# Redesigning a minibinder against CD209 antigen-like protein C

The starting design was a helical minibinder of 67 residues that laid its first two helices across a short helix and several loops of its target, rodent CD209 antigen-like protein C. None of these binders was made or assayed; all structures and binding effects are predictions.

Target sequence: MRMHTRLQFLKRVSNVAYSHGQEQAKKEKVYKEMTQLKSQINRLCRPCPWDWTVFQGNCYFFSKFQQNWNDSVNACRKLDAQLVVIKSDDEQSFLQQTSKEKGYAWMGLSDLKHEGRWHWVDGSHLLFSFMKYWNKGEPNNEWEEDCAEFRGDGWNDAPCTIKKYWICKKSAMSCTEK

Starting design: MTLDLNMPFEDARRWFPRLERLLERDPDATEADYDRGDQLVQDYLVNYKRRRRAARAGDPDARRAAA

Modelled complex:
């Protein structure tokens, strides 16, 4: 009885040592495979989805068809994005130039909440320095509900019910190694 | 530097960038000064839309103000 228990103990000690060595080798193999996979994923990492354009850490989707302003807001939400809100002069320049190639497009700016007062869809303020982006003679639409569009070299307003292209914006995916 | 809510649009379009440059160079400027600028552009645009709507209705005084 005690000799069997002693033999079982020695086998367990030997098996534990063998299992520890095999476990250590598996851990090292998994680590190497994870490191290689991480490197491959980083090389395949895309900051933006296919069909989206990257600019300064954000992704922009230029629609392929036209919708009214409210439907454009909802379409961007369905893509986990927002109808574009402009935060800088550089962003405005990029979007304005690109929109010349794609057609007249809605941005996330309207006076729907308070007639004549312009609000972004994210609740941020229209920066007073952005007054310069209105085209000469704009905003000129006298409807109660007006929305802002990219047109030519700057912004125009139009009735929010008019169908236009639209631009969505969302943050780009962070890739740890590029 | 004083904003006239009835100034012609092209004057207002140049006025606000000048305000920004003044605030950027002012060591005493605060976030509240920038917030007031943002409020002023809204007041201007509201007043501008009202003037243009009145000018379409044929009021000669409103047409001058809407310019």

Binder residues Phe16, Leu19, Leu23, Tyr34 and Val41 gathered around target Phe128, with Phe16 and Val41 also reaching target Met131. The middle of helix 2 crossed target Arg117 and Trp118, and its basic far end met a cluster of the target's acidic side chains. Below, target residues are always labelled as such, and the parent sequence is the best design at that point.

## Mutant 1

This mutant changed phenylalanine 16 to alanine, aspartate 38 to asparagine, glutamine 42 to tryptophan and tyrosine 48 to arginine. Benchmarked against the starting design, it ranked far lower for predicted binding and was discarded.

It could not be placed reliably on the target. Phe16 had covered target Phe128 and Met131, while Asp38 and Gln42 had hydrogen-bonded to the backbone of target Phe128 and Trp118, respectively. Tyr48 had been peripheral. Several supports may have been disturbed at once.

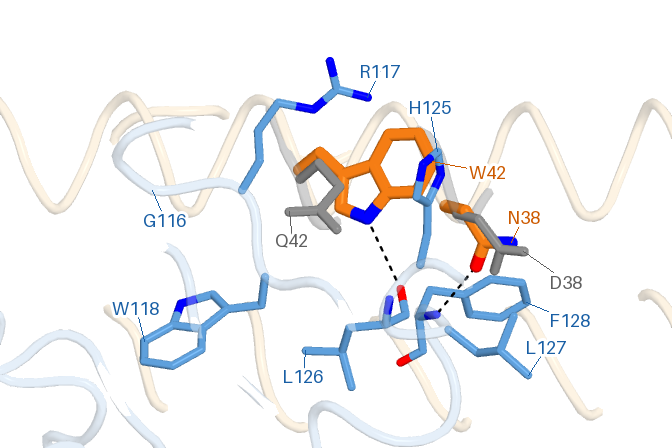
Glutamine 42 to tryptophan and aspartate 38 to asparagine (old side chains gray, new orange), near target Arg117, Trp118 and Phe128 (blue). Here and below, any dashes link polar atoms that lie close in one sampled model; some don't hold up in repeat predictions, and the text doesn't count them.

## Mutant 2

As for phenylalanine 9 to methionine, in helix 1, the binder ended up with better predicted binding.

The flexible methionine kept the ring's contacts with target Met131 and Pro139 but gave up target Trp134 and Glu138. Arg13 moved its hydrogen bond from the backbone of target Lys132 to that of target Asn135, Arg53 gained a salt bridge with target Glu144, and Glu10 left target Lys136. A slimmer side chain may have let the helices settle more comfortably. This mutant became the parent sequence.

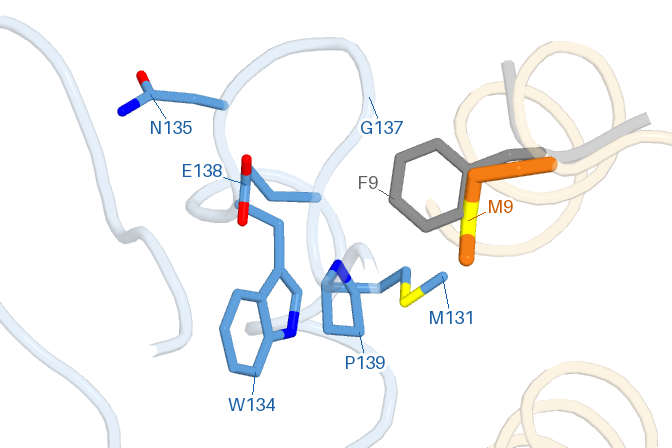
Phenylalanine 9 to methionine, near target Met131, Trp134 and Pro139.

## Mutant 3

Changing glutamate 20 to lysine and aspartate 38 to serine probably left the binder holding the target less tightly, according to the prediction.

Lys20 still lay against target Phe128 and Ser129, but charge reversal removed a salt bridge with target Lys132. The short Ser38 lost the contact with target Leu127 and the hydrogen bond to the backbone of target Phe128. Either change could have been responsible, and neither was kept.

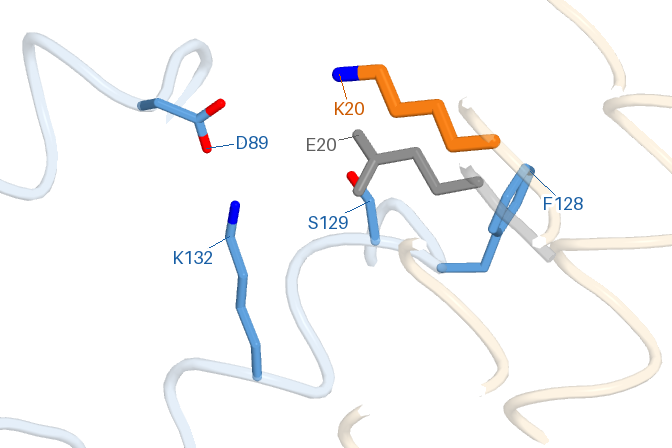
Glutamate 20 to lysine, near target Phe128, Ser129 and Lys132.

## Mutant 4

What arginine 52 to lysine and arginine 56 to alanine did to predicted binding was weaken it greatly.

These helix 2 arginines had hydrogen-bonded to the backbone of target Asn140 and Asn141, respectively. Lysine offers fewer hydrogen-bonding options, and alanine's side chain none, so the hold on that loop may have slipped. No dependable complex emerged to confirm this, and the parent sequence stood.

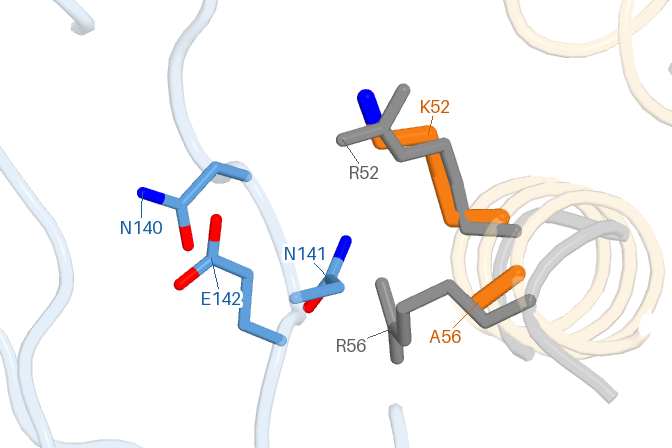
Arginine 52 to lysine and arginine 56 to alanine, near target Asn140, Asn141 and Glu142.

## Mutant 5

Introduced into helix 2 of the parent sequence, glutamine 39 to glutamate and valine 41 to leucine produced a gain in predicted binding.

Gln39 had only grazed target Arg117, whereas the negatively charged Glu39 formed a salt bridge with it. Leu41, one carbon larger than valine, retained target Phe128 and Met131 and also reached target Leu126. Both plausibly helped, although Leu45 lost contact with target Met131. The pair was carried forward.

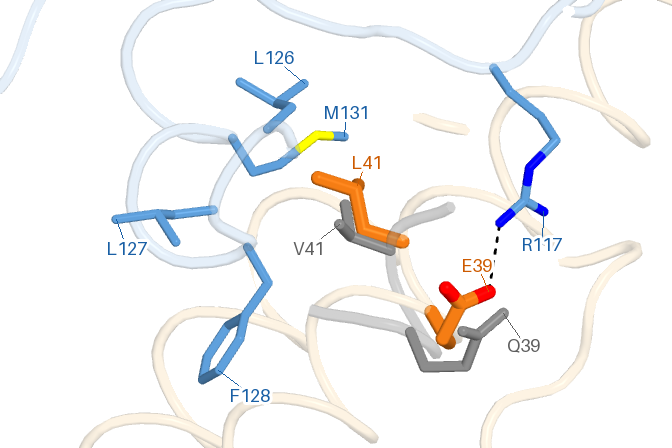
Glutamine 39 to glutamate and valine 41 to leucine, near target Arg117, Leu126 and Phe128.

## Mutant 6

With aspartate 38 changed to isoleucine and lysine 49 to asparagine, the binder appeared to fall far short of the parent sequence in predicted binding.

Lys49 had paired with target Asp111 and Asp146 and hydrogen-bonded to the backbone of target Trp143. Asparagine lacks that reach and charge, and isoleucine cannot supply Asp38's hydrogen bond. These are likely causes only, since the mutant's placement was uncertain. It was dropped.

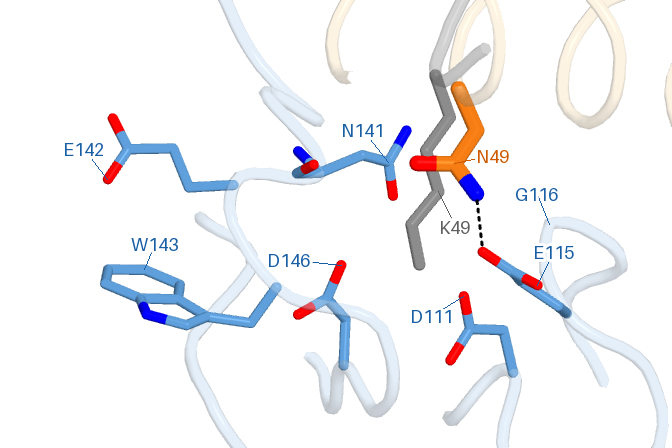
Lysine 49 to asparagine, near target Asp111, Trp143 and Asp146.

## Mutant 7

Next came glutamate 10 to methionine, phenylalanine 16 to methionine, glutamate 20 to alanine and aspartate 43 to glutamate. Compared with the parent sequence, this mutant ranked much lower for computed binding.

No trustworthy arrangement was found. The helix 1 changes altered residues lying against target Lys136, Met131, Phe128 and Ser129, while the fourth lengthened an acid already paired with target Arg117. Their effects could not be separated, and none was retained.

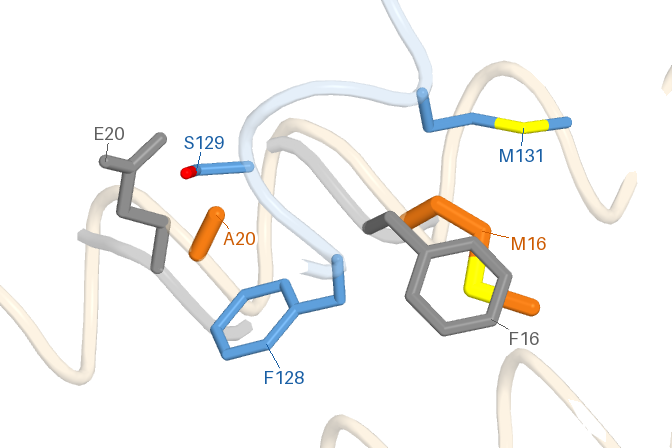
Phenylalanine 16 to methionine and glutamate 20 to alanine, overlaid on the parent's pose near target Phe128, Ser129 and Met131.

## Mutant 8

As for glutamine 42 to arginine and valine 46 to alanine, the binder ended up binding worse in the model.

Arg42 gained a hydrogen bond to target His125, but lost the one to the backbone of target Trp118 and brought a like charge close to target Arg117. Ala46 made a backbone hydrogen bond with target Gly116 but no longer touched target Arg117, which also lost its salt bridge with binder Glu39. Repulsion and thinner packing probably outweighed the new bonds. The parent sequence stayed.

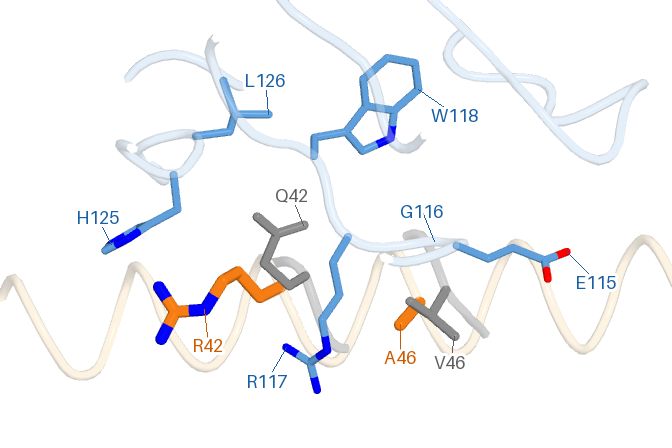
Glutamine 42 to arginine and valine 46 to alanine, near target Gly116, Arg117 and His125.

## Mutant 9

This mutant combined aspartate 11 to glutamate, aspartate 28 to arginine, leucine 45 to tyrosine and arginine 56 to alanine. The prediction was that they probably left the binder gripping the target more tightly.

Leu45, in helix 2, had rested only on target Pro139. Tyr45 also spread its ring against target Trp118 and Met131 and hydrogen-bonded to target Trp134, making it the likeliest contributor. Positions 11 and 28 had no lasting target contact, and Ala56 gave up a salt bridge with target Glu142. Its presence here suggests that Lys52, or the paired change, was the difficulty in mutant 4. All four changes entered the parent sequence.

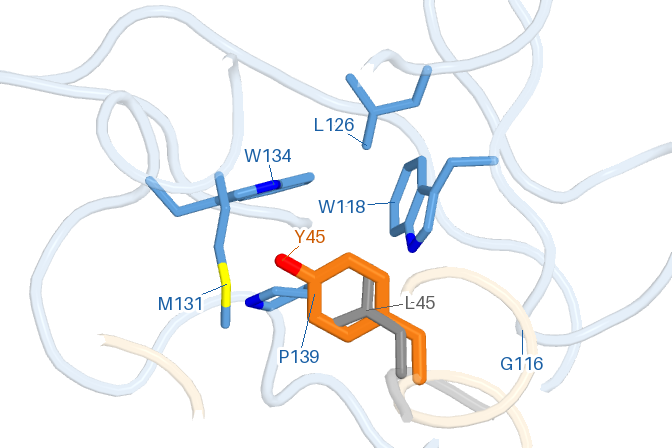
Leucine 45 to tyrosine, near target Trp118, Met131, Trp134 and Pro139.

## Mutant 10

The effect of phenylalanine 16 to lysine, aspartate 38 to leucine, glutamate 39 to leucine and leucine 41 to phenylalanine was to weaken predicted binding sharply.

Without a reliable complex, the reasons must be inferred. Lysine would put a charge against hydrophobic target Phe128 and Met131, and Phe41 might crowd them. The new leucines could reproduce neither Asp38's hydrogen bond nor Glu39's salt bridge. The mutant was set aside.

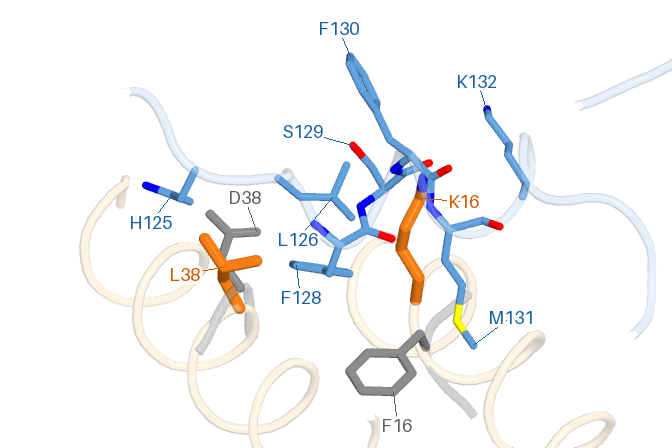
Aspartate 38 to leucine and phenylalanine 16 to lysine, overlaid on the parent's pose near target Phe128 and Met131.

## Mutant 11

Introduced into the parent sequence, glutamate 20 to aspartate produced a loss in modelled binding.

Asp20 touched target Phe128 but no longer target Ser129. Elsewhere, Arg13 stopped resting on target Met131, and Arg52 on target Glu142. Because the charge was unchanged, side-chain length seemed to matter at this helix 1 position. Glutamate was kept.

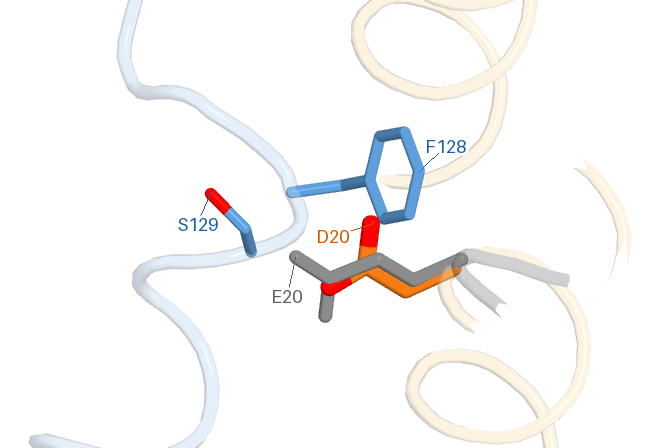
Glutamate 20 to aspartate, near target Phe128 and Ser129.

## Mutant 12

With proline 17 changed to alanine and glutamate 31 to arginine, the binder appeared roughly to match the parent sequence in predicted binding.

Neither residue at position 17 engaged the target consistently, and Arg31, in helix 2, merely brushed target Leu127. Arg53 exchanged its bond to the backbone of target Glu142 for a salt bridge with target Glu144, perhaps an even trade. The changes were not adopted.

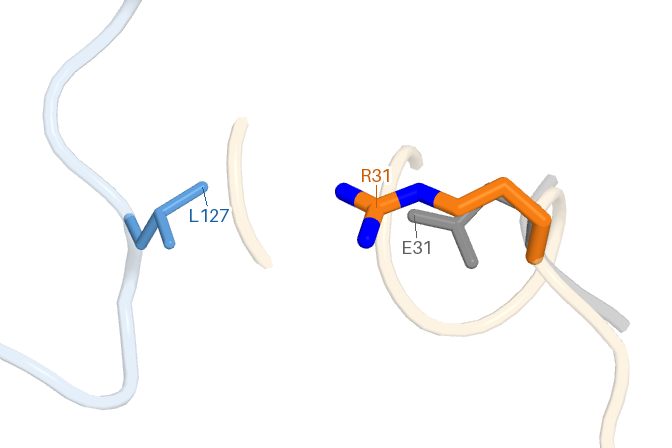
Glutamate 31 to arginine, near target Leu127.

## Mutant 13

Benchmarked against the parent sequence, the tyrosine 44 to phenylalanine mutant ranked about equally for predicted binding.

Neither ring made persistent contact with the target from this helix 2 position, so the hydroxyl appeared dispensable. Arg53 again lost its bond to the backbone of target Glu142, without evident cost. Tyr44 remained.

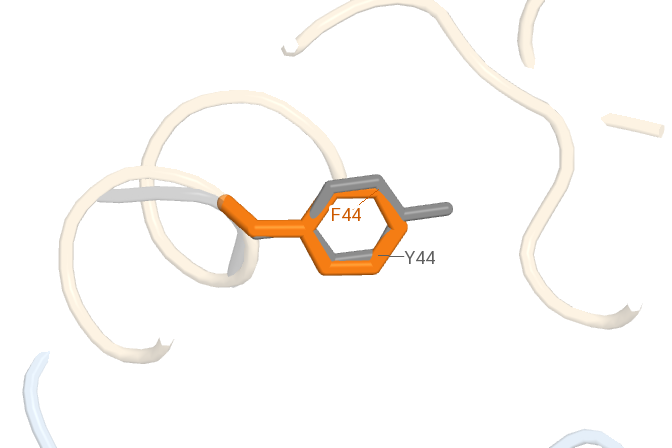
Tyrosine 44 to phenylalanine, with no target residue near enough to draw.

## Mutant 14

As for tyrosine 45 to leucine and arginine 63 to alanine, the binder ended up with poorer computed binding.

Leu45 kept only target Pro139, losing the packing against target Trp118 and Met131 and the hydrogen bond to target Trp134. Position 63, in helix 3, lay outside the interface before and after, so this reversal strengthened the case for tyrosine. The parent sequence was retained.

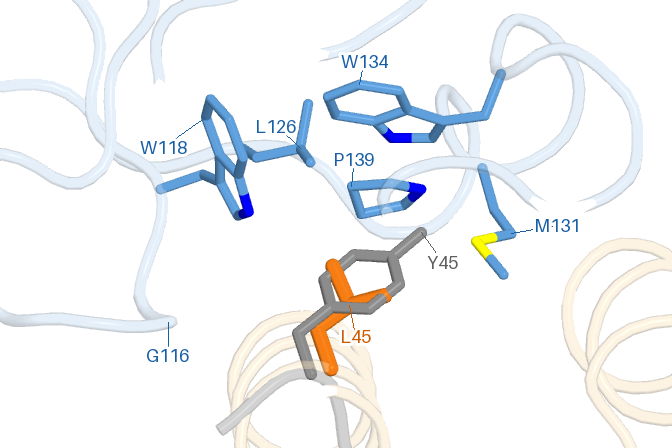
Tyrosine 45 to leucine, near target Trp118, Met131, Trp134 and Pro139.

## Mutant 15

Changing tyrosine 48 to glutamine and arginine 51 to leucine probably left the binder attached about as tightly as before in the model.

Position 48 swapped a glancing contact with target Pro139 for one with target Asn141, while position 51 stayed unengaged. Lys49 and Arg52 gained contact with target Asn141 as Arg13 and Tyr45 lost target Met131. Such shifts may have cancelled out, and neither change was carried forward.

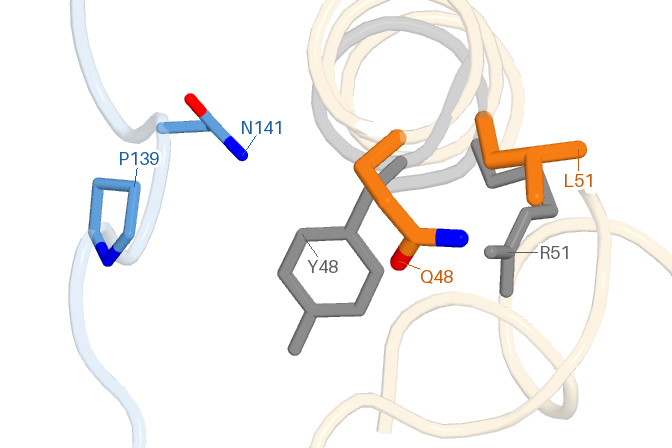
Tyrosine 48 to glutamine and arginine 51 to leucine, near target Pro139 and Asn141.

## Mutant 16

The changes here were arginine 13 to methionine, phenylalanine 16 to leucine, aspartate 38 to alanine and valine 46 to tryptophan. What they did to expected binding was weaken it severely.

The mutant had no well-defined position on the target. Met13 and Ala38 could not reproduce the hydrogen bonds to the backbone of target Trp134 and Phe128. Leu16 lacked an aromatic face, and Trp46 may have been too bulky beside target Gly116 and Arg117. None was kept.

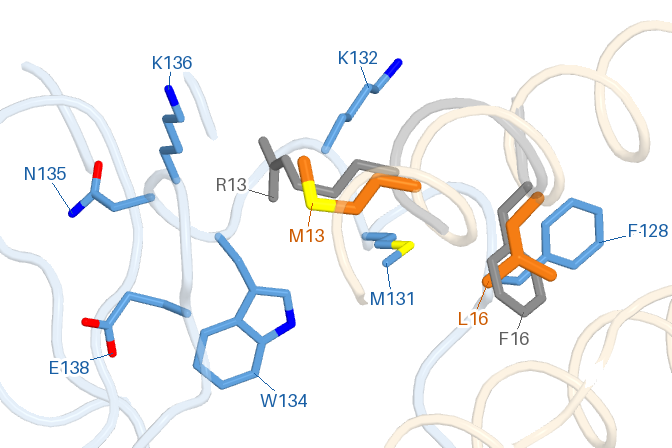
Arginine 13 to methionine and phenylalanine 16 to leucine, overlaid on the parent's pose near target Phe128, Met131 and Trp134.

## Mutant 17

Introduced together, phenylalanine 16 to valine and aspartate 38 to glutamate produced a large loss in predicted binding.

Both original residues had held target Phe128, one by packing and one through its backbone. Valine offers less surface, and glutamate may carry its charge too far out for the same bond, though the complex was too uncertain to show either effect. The parent sequence stood.

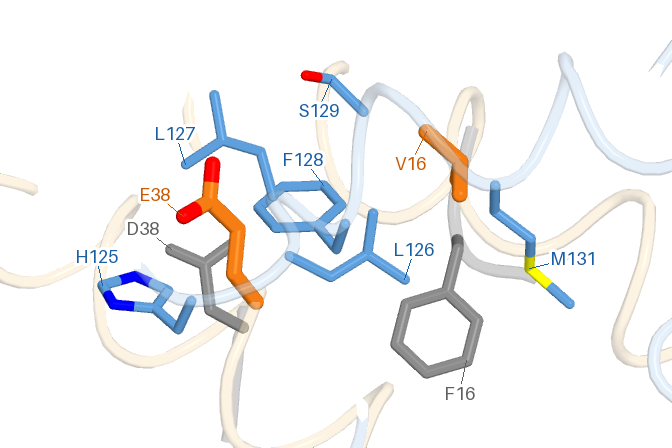
Aspartate 38 to glutamate and phenylalanine 16 to valine, overlaid on the parent's pose near target Leu127, Phe128 and Met131.

## Mutant 18

With leucine 41 changed to lysine and lysine 49 to arginine, the binder appeared to trail the parent sequence by a wide margin in predicted binding.

No convincing bound structure emerged. Lys41 would bring a charge among target Leu126, Phe128 and Met131. Arg49 stayed positive, but its broader tip might fit poorly between target Asp111 and Asp146. Both changes were rejected.

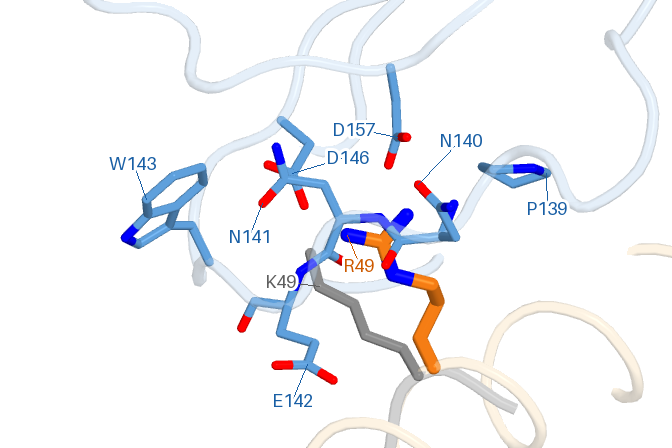
Lysine 49 to arginine, overlaid on the parent's pose near target Glu142, Trp143 and Asp146.

## The final design

Mutant 9 was the best design, with predicted binding far better than at the start. It carried Met9, Glu11, Arg28, Glu39, Leu41, Tyr45 and Ala56, and its interface was modelled with confidence.

Final sequence: MTLDLNMPMEEARRWFPRLERLLERDPRATEADYDRGDELLQDYYVNYKRRRRAAAAGDPDARRAAA

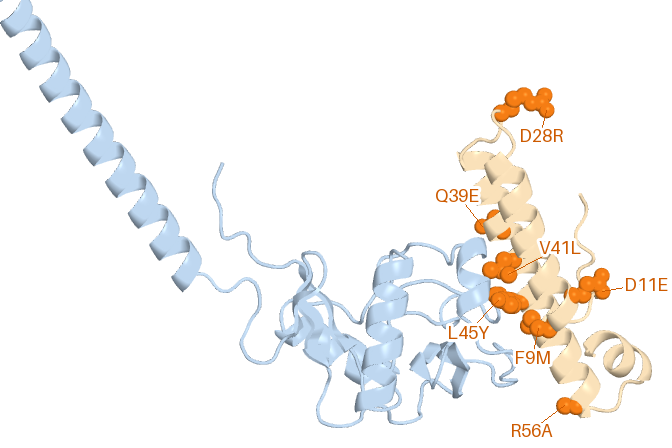
The final complex, with the target pale blue, the binder pale orange and side chains that differ from the start as orange spheres.

## What this target wants from a binder

The predictions favor hydrophobic cover for target Phe128 and Met131, supplied by Phe16 and Leu41 and bordered by Leu19, Leu23 and Tyr34. They prefer glutamate to the shorter aspartate at position 20, and methionine to phenylalanine at position 9. At position 45 they point to tyrosine, which can both pack and hydrogen-bond.

They also favor polar side chains that meet the target's backbone, namely Arg13, Asp38 and Gln42, and complementary charges along helix 2. Acids at positions 39 and 43 face target Arg117, Lys49 meets target Asp111 and Asp146, and Arg52 and Arg53 pair with target Glu142 and Glu115.

The predictions discourage charge in the hydrophobic patch and a positive residue beside target Arg117. Every mutant that replaced Phe16, Asp38 or Lys49 had weaker predicted binding, so these are best preserved, although none was changed alone. Positions 17, 31, 44, 48 and 51 tolerated the substitutions tried, with no predicted gain.